User: The target is an acyl-CoA dehydrogenase-like protein from Alphaproteobacteria.

Target sequence: MDRSFANQLDVPEDHAAIREGVRAVVSRFDDEYWLARDDDGEFPREFHRAMADAGWLGITMPEEFGGAGLGVTEAAIMMHEVASHGGGMTSASAVHINLFGPHPIVVKGTDEQKRRWVPRLVSGEDQCCFGFTEPDAGLNTTRIKTFAEKVPGGYLVHGQKVWTSTAQVANKIMLLTRTTKFEDCKRPTDGITIFYTDLDRAKIEVRRIPKMGRKAVDSNAIFIDGLFIPEADRIGEEGKGFSYILHSLNPERILIAVEAIGIGQDALRRATRYARERVCSIGRSARTRRSSIRLPRNGCIWSQPG

Starting minibinder sequence: LEELIEMVEDFMEFVEEEKEYLMKILDEELEQAEDEEEKKEVERLKKVLKEIFESEMEELEDIMEELEEL

Predicted complex (target, then binder):
């Protein structure tokens, strides 16, 4: 591409290449595939593997650790394409949950942590879930009670989480904890620490929460009883974890928005095709459903109820 | 058919609301940006998002025309 980079903003030629590349993957998975995942409730492993093999899971991760080194702009284009041509919410969620959720690793991880973790996230060998939301904290993450007590070599953690997507298939967890009690902090946001560590099922019990839709991307209650987390698994500084989460908030909002419009567009495109076919052959179209279009704008991936 | 037309109209409104929501977020990021490289990146993102939302709106308008002909 020999054109000036300034013209790239007005003529998105690289963005067309992203859409073509994504379409090449999503087109391998037809409506029958997605219906089967909704029926059996199994994670879409083949789709997730295909996206990983094409390099899409690493789109925003650093090149030196196997990623594409691109930004939120390119991820938005990618996710809009996924949502517009794939399995709707199921396809978008299967990619989205591990796309920007590991963002604290990229921003605040040491080079040793990134060298250890990023290549496995890019390849899809590791899948993580996000233990952020708690039954008694609602949307206020400053009120979480999961506590990480400092012990020799790391932390000993007890607590519980709710609405944790993908924990049934995940082998890693990004875990939000308190390391200083709420009442001992000057600010509600102080004393919160993030870890990225093995989802050790000997210490972490995962209970599936029944769902009406999007069965293939599970949601779970999580119970943590004496989980040891090595100090090397702490992201950034103790007590600074809340600020690290804020860095990913706007990227998540952007991705959810473009996914929502892509999903809705595909649904309406399909309904219109069906309506045309009915008019041409036997009369006026069948009724269409309204309820599948509205998606929460303010939700984050780690607090998706129902 | 009338229900589908109403759904498309509702979705067009939703698309505009999402666009306005994201533009507000990005305008706030522009106000907080401290160097020119950060500002340029946010402006690039705003432009691309506007293009996505405008393309979606154009397709919805085509869908409305198709439905009105039925």
């Amino acid at each position: 591409m020999d054109r000036s980079f300034a013209n790239q903003l007005d003529v998105p030629e690289d963005h067309a290449a992203i859409r073509e590349g994504v379409r090449a993957v999503v087109s391998r998975f037809d409506d029958e595939y997605w219906l089967a995942r909704d029926d059996d409730g199994e994670f879409p492993r083949e789709f997730h593997r295909a996206m990983a093999d094409a390099g899409w899971l690493g789109i925003t991760m650093p090149e030196e650790f196997g990623g594409a080194g691109l930004g939120v702009t390119e991820a938005a284009i990618m996710m809009h394409e996924v949502a517009s041509h794939g399995g709707g919410m199921t396809s978008a969620s299967a990619v989205h949950i591990n796309l920007f959720g590991p963002h604290p690793i990229v921003v605040k991880g040491t080079d040793e942590q990134k060298r250890r973790w990023v290549p496995r996230l890019v390849s899809g060998e590791d899948q993580c879930c996000f233990g952020f939301t708690e039954p008694d904290a609602g949307l206020n993450t400053t009120r979480i009670k999961t506590f990480a007590e400092k012990v020799p070599g790391g932390y000993l953690v007890h607590g519980q989480k709710v609405w944790t997507s993908t924990a049934q298939v995940a082998n890693k967890i990004m875990l939000l904890t308190r390391t200083t009690k709420f009442e001992d902090c000057k600010r509600p946001t102080d004393g919160i620490t993030i870890f990225y560590t093995d989802l050790d099922r000997a210490k972490i019990e995962v209970r599936r929460i029944p769902k009406m839709g999007r069965k293939a991307v599970d949601s779970n209650a999580i119970f943590i009883d004496g989980l040891f987390i090595p100090e090397a698994d702490r992201i950034g500084e103790e007590g600074k974890g809340f600020s690290y989460i804020l860095h990913s908030l706007n990227p998540e909002r952007i991705l959810i928005a473009v996914e929502a419009i892509g999903i809705g567009q595909d649904a309406l495109r399909r309904a219109t095709r069906y309506a045309r076919e009915r008019v041409c052959s036997i009369g006026r179209s069948a009724r269409t459903r309204r309820s599948s279009i509205r998606l929460p704008r303010n939700g984050c991936i780690w607090s998706q109820p129902g | 058919l009338e229900e589908l037309i109403e759904m498309v109209e509702d979705f067009m409104e939703f698309v505009e609301e999402e666009k306005e929501y994201l533009m507000k977020i990005l305008d706030e990021e522009l106000e907080q940006a401290e160097d020119e490289e950060e500002k340029k990146e946010v402006e690039r993102l705003k432009k691309v998002l506007k293009e996505i939302f405008e393309s979606e709106m154009e397709e919805l308008e085509d869908i409305m025309e198709e439905l009105e002909e039925l």

Expert: All structures and outcomes here are computed predictions about the interface, not measurements.

User: What do R44S and E56R do to the binder?

Expert: They are predicted to weaken binding greatly. Ser44 loses arginine's salt bridge to target Glu74. Arg56 gives up the hydrogen bond to target His80 and brings positive charge near target Arg269, probably an unfavorable pairing. The starting sequence remains the best design so far, and mutations carry forward only when they improve on it.

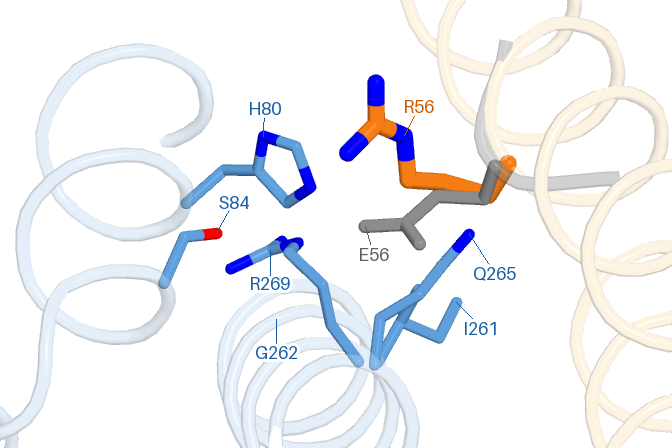
E56R near target His80, Gln265 and Arg269, with the old side chain gray, the new one orange and target residues blue. Only one of the repeated predictions is pictured each time, with dashes for its possible hydrogen bonds; the description keeps to bonds found in a majority of the models.

User: What about M7A and E18A?

Expert: Predicted binding is essentially unchanged, so neither is kept. Met7 and Glu18 only graze target Leu268 and Ala257, respectively, so shortening them probably removes little.

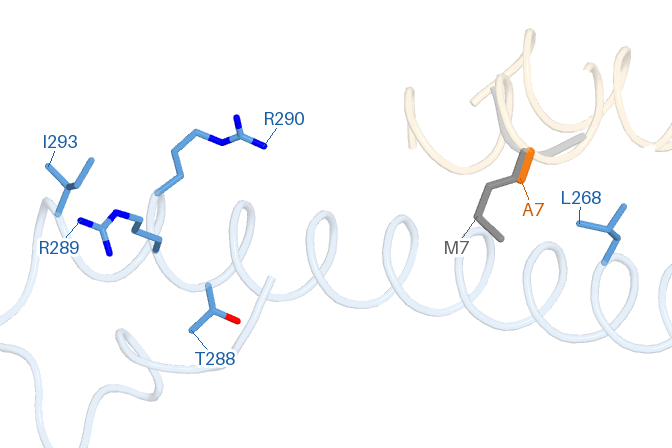
M7A with target Leu268 and Arg289.

User: And E29D with L49F?

Expert: The modelled interface deteriorates sharply. Glu29 normally hydrogen-bonds to target Asn250, and Leu49 rests against target Ile254. Aspartate may be too short or phenylalanine too bulky, but the binder cannot be placed reliably, so the cause is uncertain.

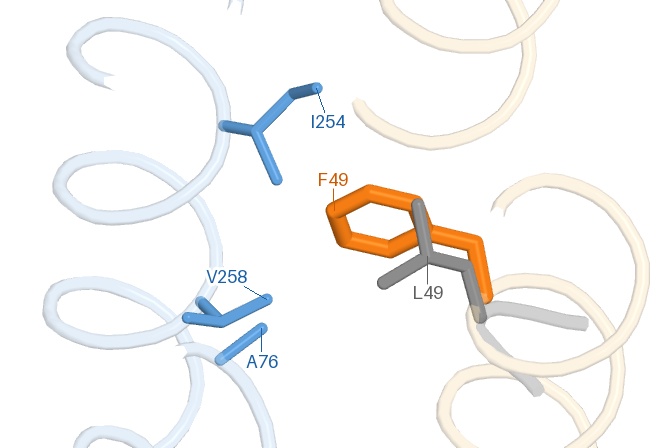
L49F with target Ala76, Ile254 and Val258.

User: How do V15L and E56M fare?

Expert: They are predicted to impair binding severely. Leu15 makes fuller contact with target Ile261 than valine does, but Met56 cannot keep glutamate's hydrogen bond to target His80. Binder Phe14, Leu60 and Glu66 also lose packing, suggesting that the new side chains disturb the fit.

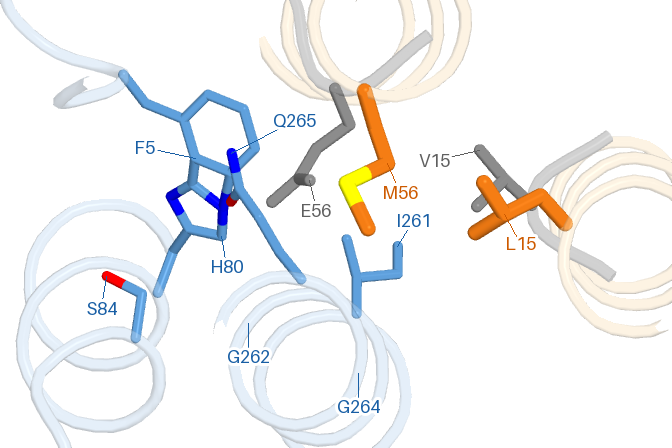
E56M and V15L with target His80, Ile261 and Gln265.

User: What happens with E56H and E59W?

Expert: Predicted binding is weaker. His56 preserves the hydrogen bond to target His80. Trp59 lies against the target helix but sacrifices glutamate's hydrogen bond to target Gln265 and salt bridge to target Arg269. The binder shifts, perhaps to accommodate the rings.

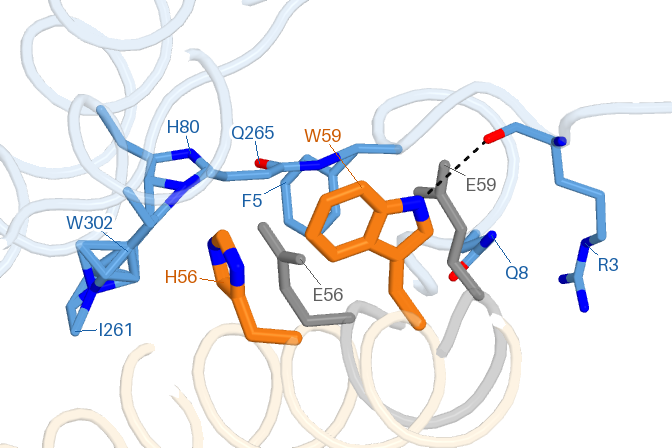
E56H and E59W with target Phe5, His80 and Gln265.

User: What about R44K and L67R?

Expert: These are predicted to diminish binding. Lys44 retains the salt bridge to target Glu74, whereas Arg67 abandons leucine's packing against target Thr272. That makes L67R the likelier cause, though the binder also moves and its Glu56 loses the hydrogen bond to target His80.

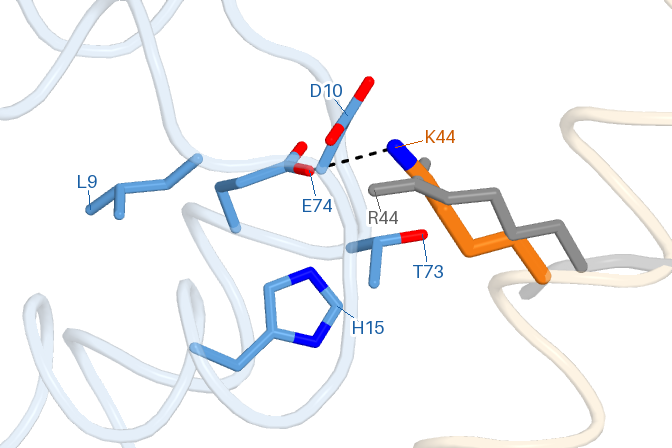
R44K with target Thr73 and Glu74.

User: Suppose E56M is paired with V15Y?

Expert: Predicted binding is much weaker. Tyr15 hydrogen-bonds to the backbone of target Ala260, but the binder shifts, its Val8 and Phe11 lose packing, and Met56 again lacks the bond to target His80. Tyrosine may crowd a space that suits valine, although E56M could account for the decline.

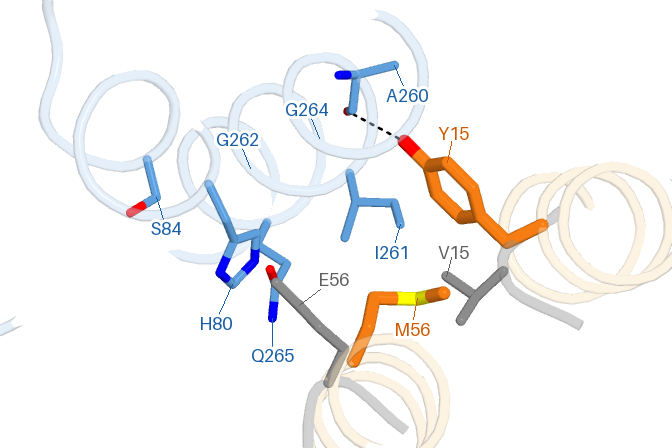
E56M and V15Y with target His80, Ala260 and Ile261.

User: What do F11Y and E59D do?

Expert: They are predicted to weaken binding substantially. Tyr11 adds hydrogen bonds to the target backbone but loses phenylalanine's packing on target Ile261. The shorter Asp59 still bonds to target Gln265 but loses the salt bridge to target Arg269. The new bonds apparently do not compensate.

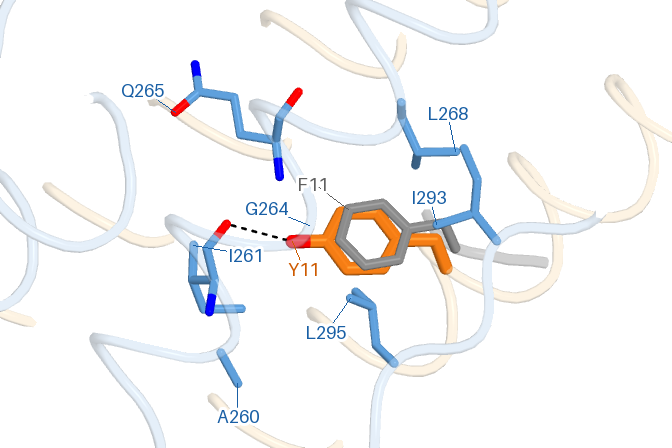
F11Y with target Ile261, Gly264, Gln265 and Leu268.

User: How about I25M and K47R?

Expert: The modelled interface improves, making this the best design so far, and both mutations carry forward. Met25 stays against target Asn250 and trades contact with target Arg253 for Ile254, a good nonpolar partner for its flexible chain. Binder Glu18 gains a salt bridge to that arginine. Arg47 only brushes target Asp10, so I25M seems the larger contributor, though it is not tested alone.

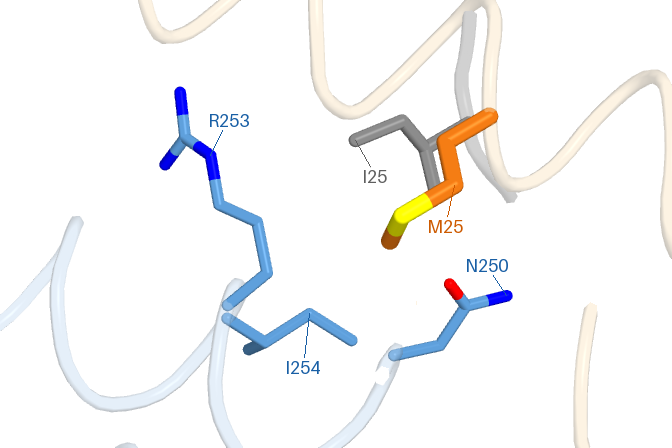
I25M with target Asn250, Arg253 and Ile254.

User: What is the effect of Y21M and R47Y?

Expert: They are predicted to impair binding. Met21 loses tyrosine's packing against target Arg253, and Tyr47 loses the light contact with target Asp10. Aromatic rings sit well against arginine, so removing Tyr21 plausibly matters more.

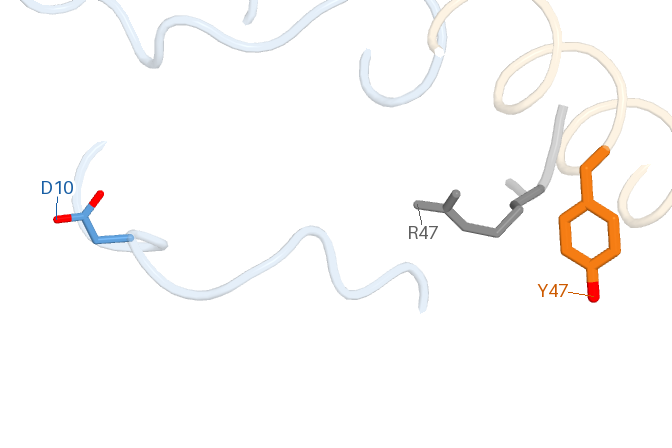
R47Y with target Asp10.

User: And L26F with R44L?

Expert: The modelled interface deteriorates markedly. Phe26 gains packing on target Asn250 and Ile254, but uncharged Leu44 leaves target Thr73 and Glu74 for target Phe5. The binder shifts, and its Glu18 and Tyr21 lose their hold on target Arg253. Losing salt bridges on both helices probably outweighs the added packing.

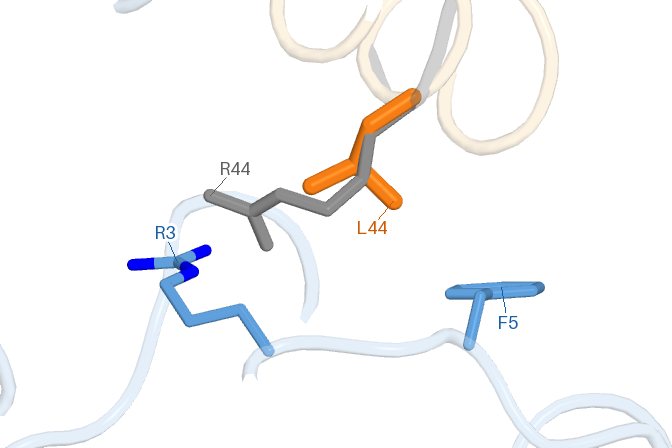
R44L with target Arg3 and Phe5, the old binder overlaid on the new pose.

User: What about L4F and M25A?

Expert: Predicted binding is far weaker. Phe4 extends leucine's contact with target Ala271 to Leu268 and Thr272. Ala25, however, reaches neither target Asn250 nor Ile254, and nearby binder Leu22 loses its packing too. That patch seems to need a longer side chain.

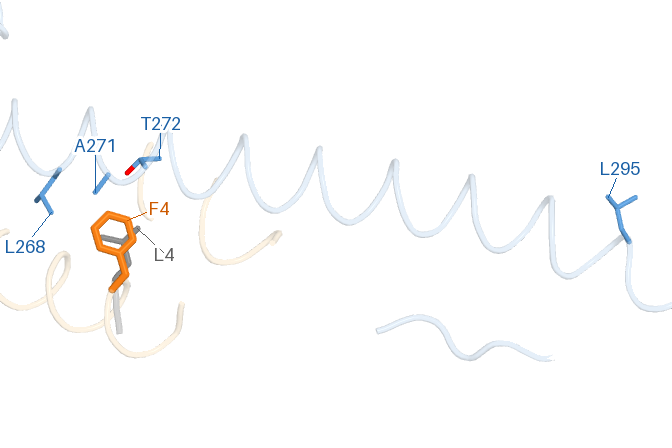
L4F with target Leu268, Ala271 and Thr272.

User: How do E29H and F53Y compare?

Expert: They are predicted to diminish binding. His29 exchanges the hydrogen bond to target Asn250 for one to the backbone of target Ser248, while binder Leu22 and Met25 each lose some packing. Tyr53 meets target Ile261 just as phenylalanine does, so the contacts point more toward E29H.

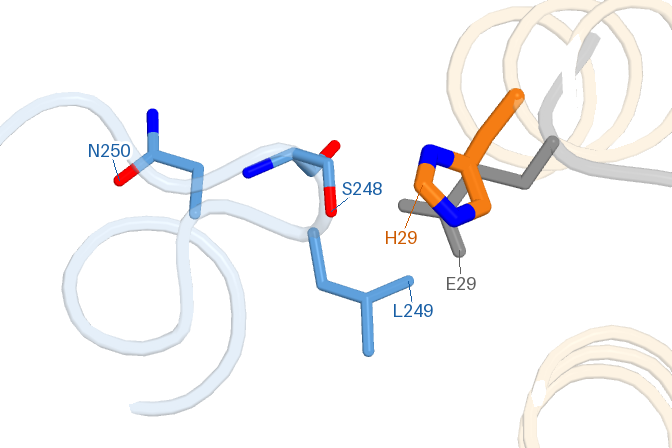
E29H with target Ser248, Leu249 and Asn250.

User: What happens with L22W and L70D?

Expert: Predicted binding is weaker. Trp22 adds contact with target Arg253, but the binder shifts, Met25 loses its packing and Glu18 its salt bridge, perhaps through crowding. At the binder's end, charged Asp70 gives up leucine's packing against target Ala275 and Arg276.

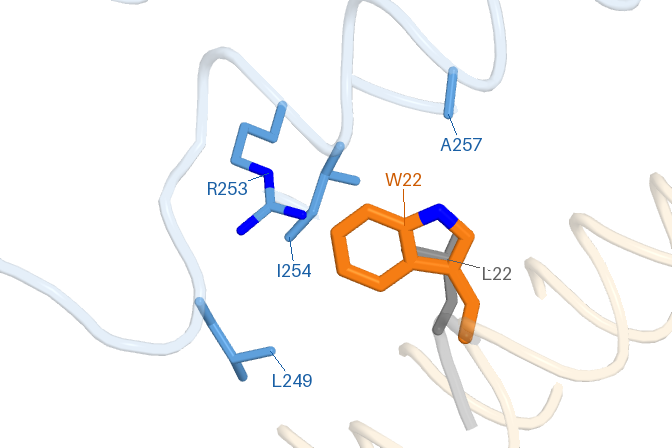
L22W with target Arg253, Ile254 and Ala257.

User: And R44Y with I52Y?

Expert: They are predicted to weaken binding greatly. Tyr52 adds a hydrogen bond to target His80 and packs more widely than isoleucine. Tyr44, though, loses the salt bridge to target Glu74 and scarcely reaches target Thr73. Every design lacking the positive charge at binder position 44 fares very poorly, suggesting that it matters.

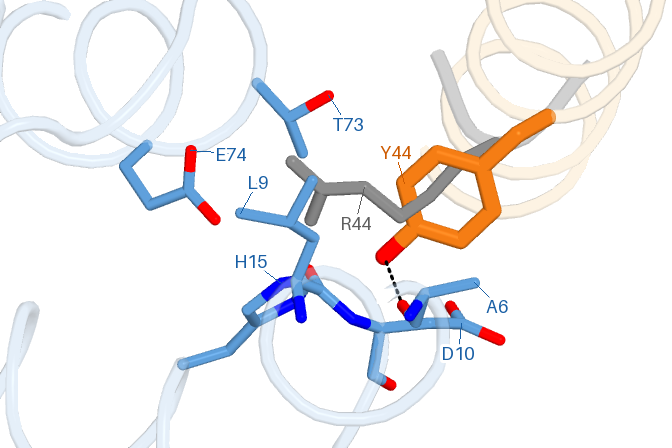
R44Y with target Asp10, Thr73 and Glu74.

User: What do E3Y and E56N do?

Expert: The modelled interface holds about steady, and neither is kept. Binder position 3 makes no lasting target contact with either side chain. Asn56 keeps the hydrogen bond to target His80 and packing on target Ile261 and Gln265, so glutamate's charge appears dispensable.

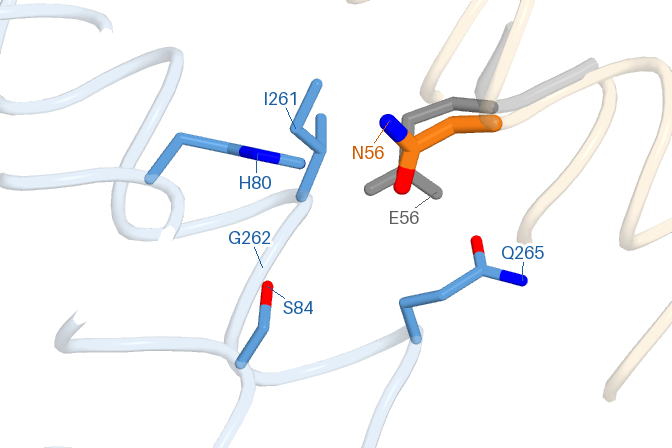
E56N with target His80, Ile261 and Gln265.

User: What about E56A and I63M?

Expert: They are predicted to strengthen binding, and both are kept. Ala56 loses the hydrogen bond to target His80 and packs only on target Gln265. Met63 settles against target Leu268 and Arg269, which isoleucine only skims, and binder Met7 also gains packing on that leucine. The His80 bond thus seems optional, and the earlier trouble with Met56 may reflect bulk, though neither mutation can be credited separately.

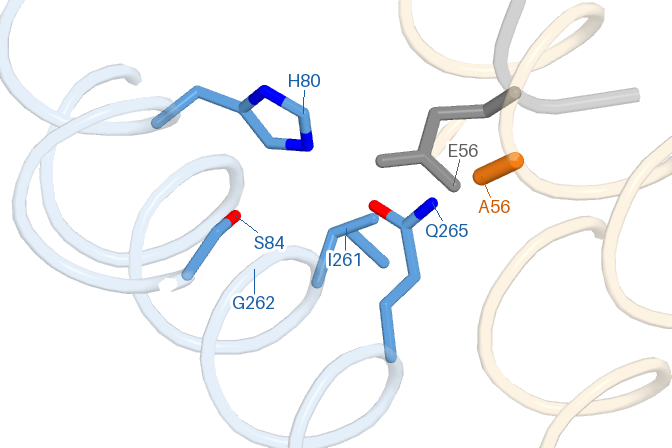
E56A with target His80, Ile261 and Gln265.

User: Which design is best overall, and what does this target want?

Expert: The best design carries I25M, K47R, E56A and I63M, and its predicted binding is stronger than the starting design's, with a confidently modelled interface.

Final sequence: LEELIEMVEDFMEFVEEEKEYLMKMLDEELEQAEDEEEKKEVERLKRVLKEIFESAMEELEDMMEELEEL

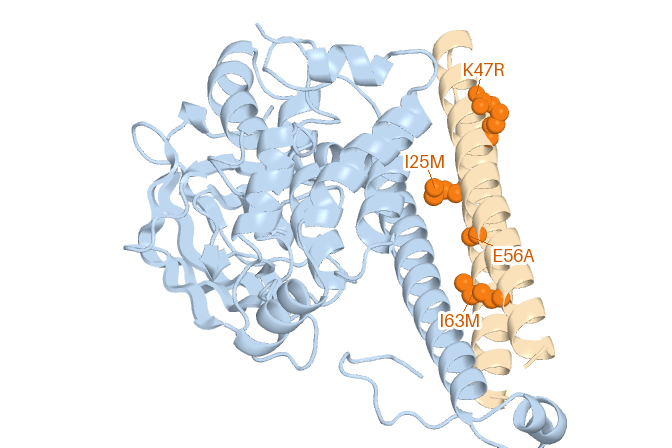
The final complex, with the target pale blue, the binder pale orange and the changed side chains as orange spheres.

The predictions favor two helices laying nonpolar side chains along the target. Binder Phe11, Phe14 and Phe53 gather around target Ile261, while Leu22, Met25 and Leu49 cover target Ile254. Flexible methionines appear to suit binder positions 25 and 63, and leucines at 67 and 70 extend the packing to target Thr272 and Ala275.

Around this core, they favor a positive residue at binder position 44 for target Glu74, an aromatic at 21 for target Arg253, and glutamates at 18, 29 and 59 for target Arg253, Asn250 and Arg269, respectively. Binder position 56 appears to suit a small side chain or a modest polar one.

They disfavor removing those salt bridges, trimming binder position 25 to alanine, putting charges at 67 or 70, and placing arginine or methionine at 56. Larger aromatics often add local contacts while contacts elsewhere are lost. Because the mutations come in pairs, each of these preferences is an inference.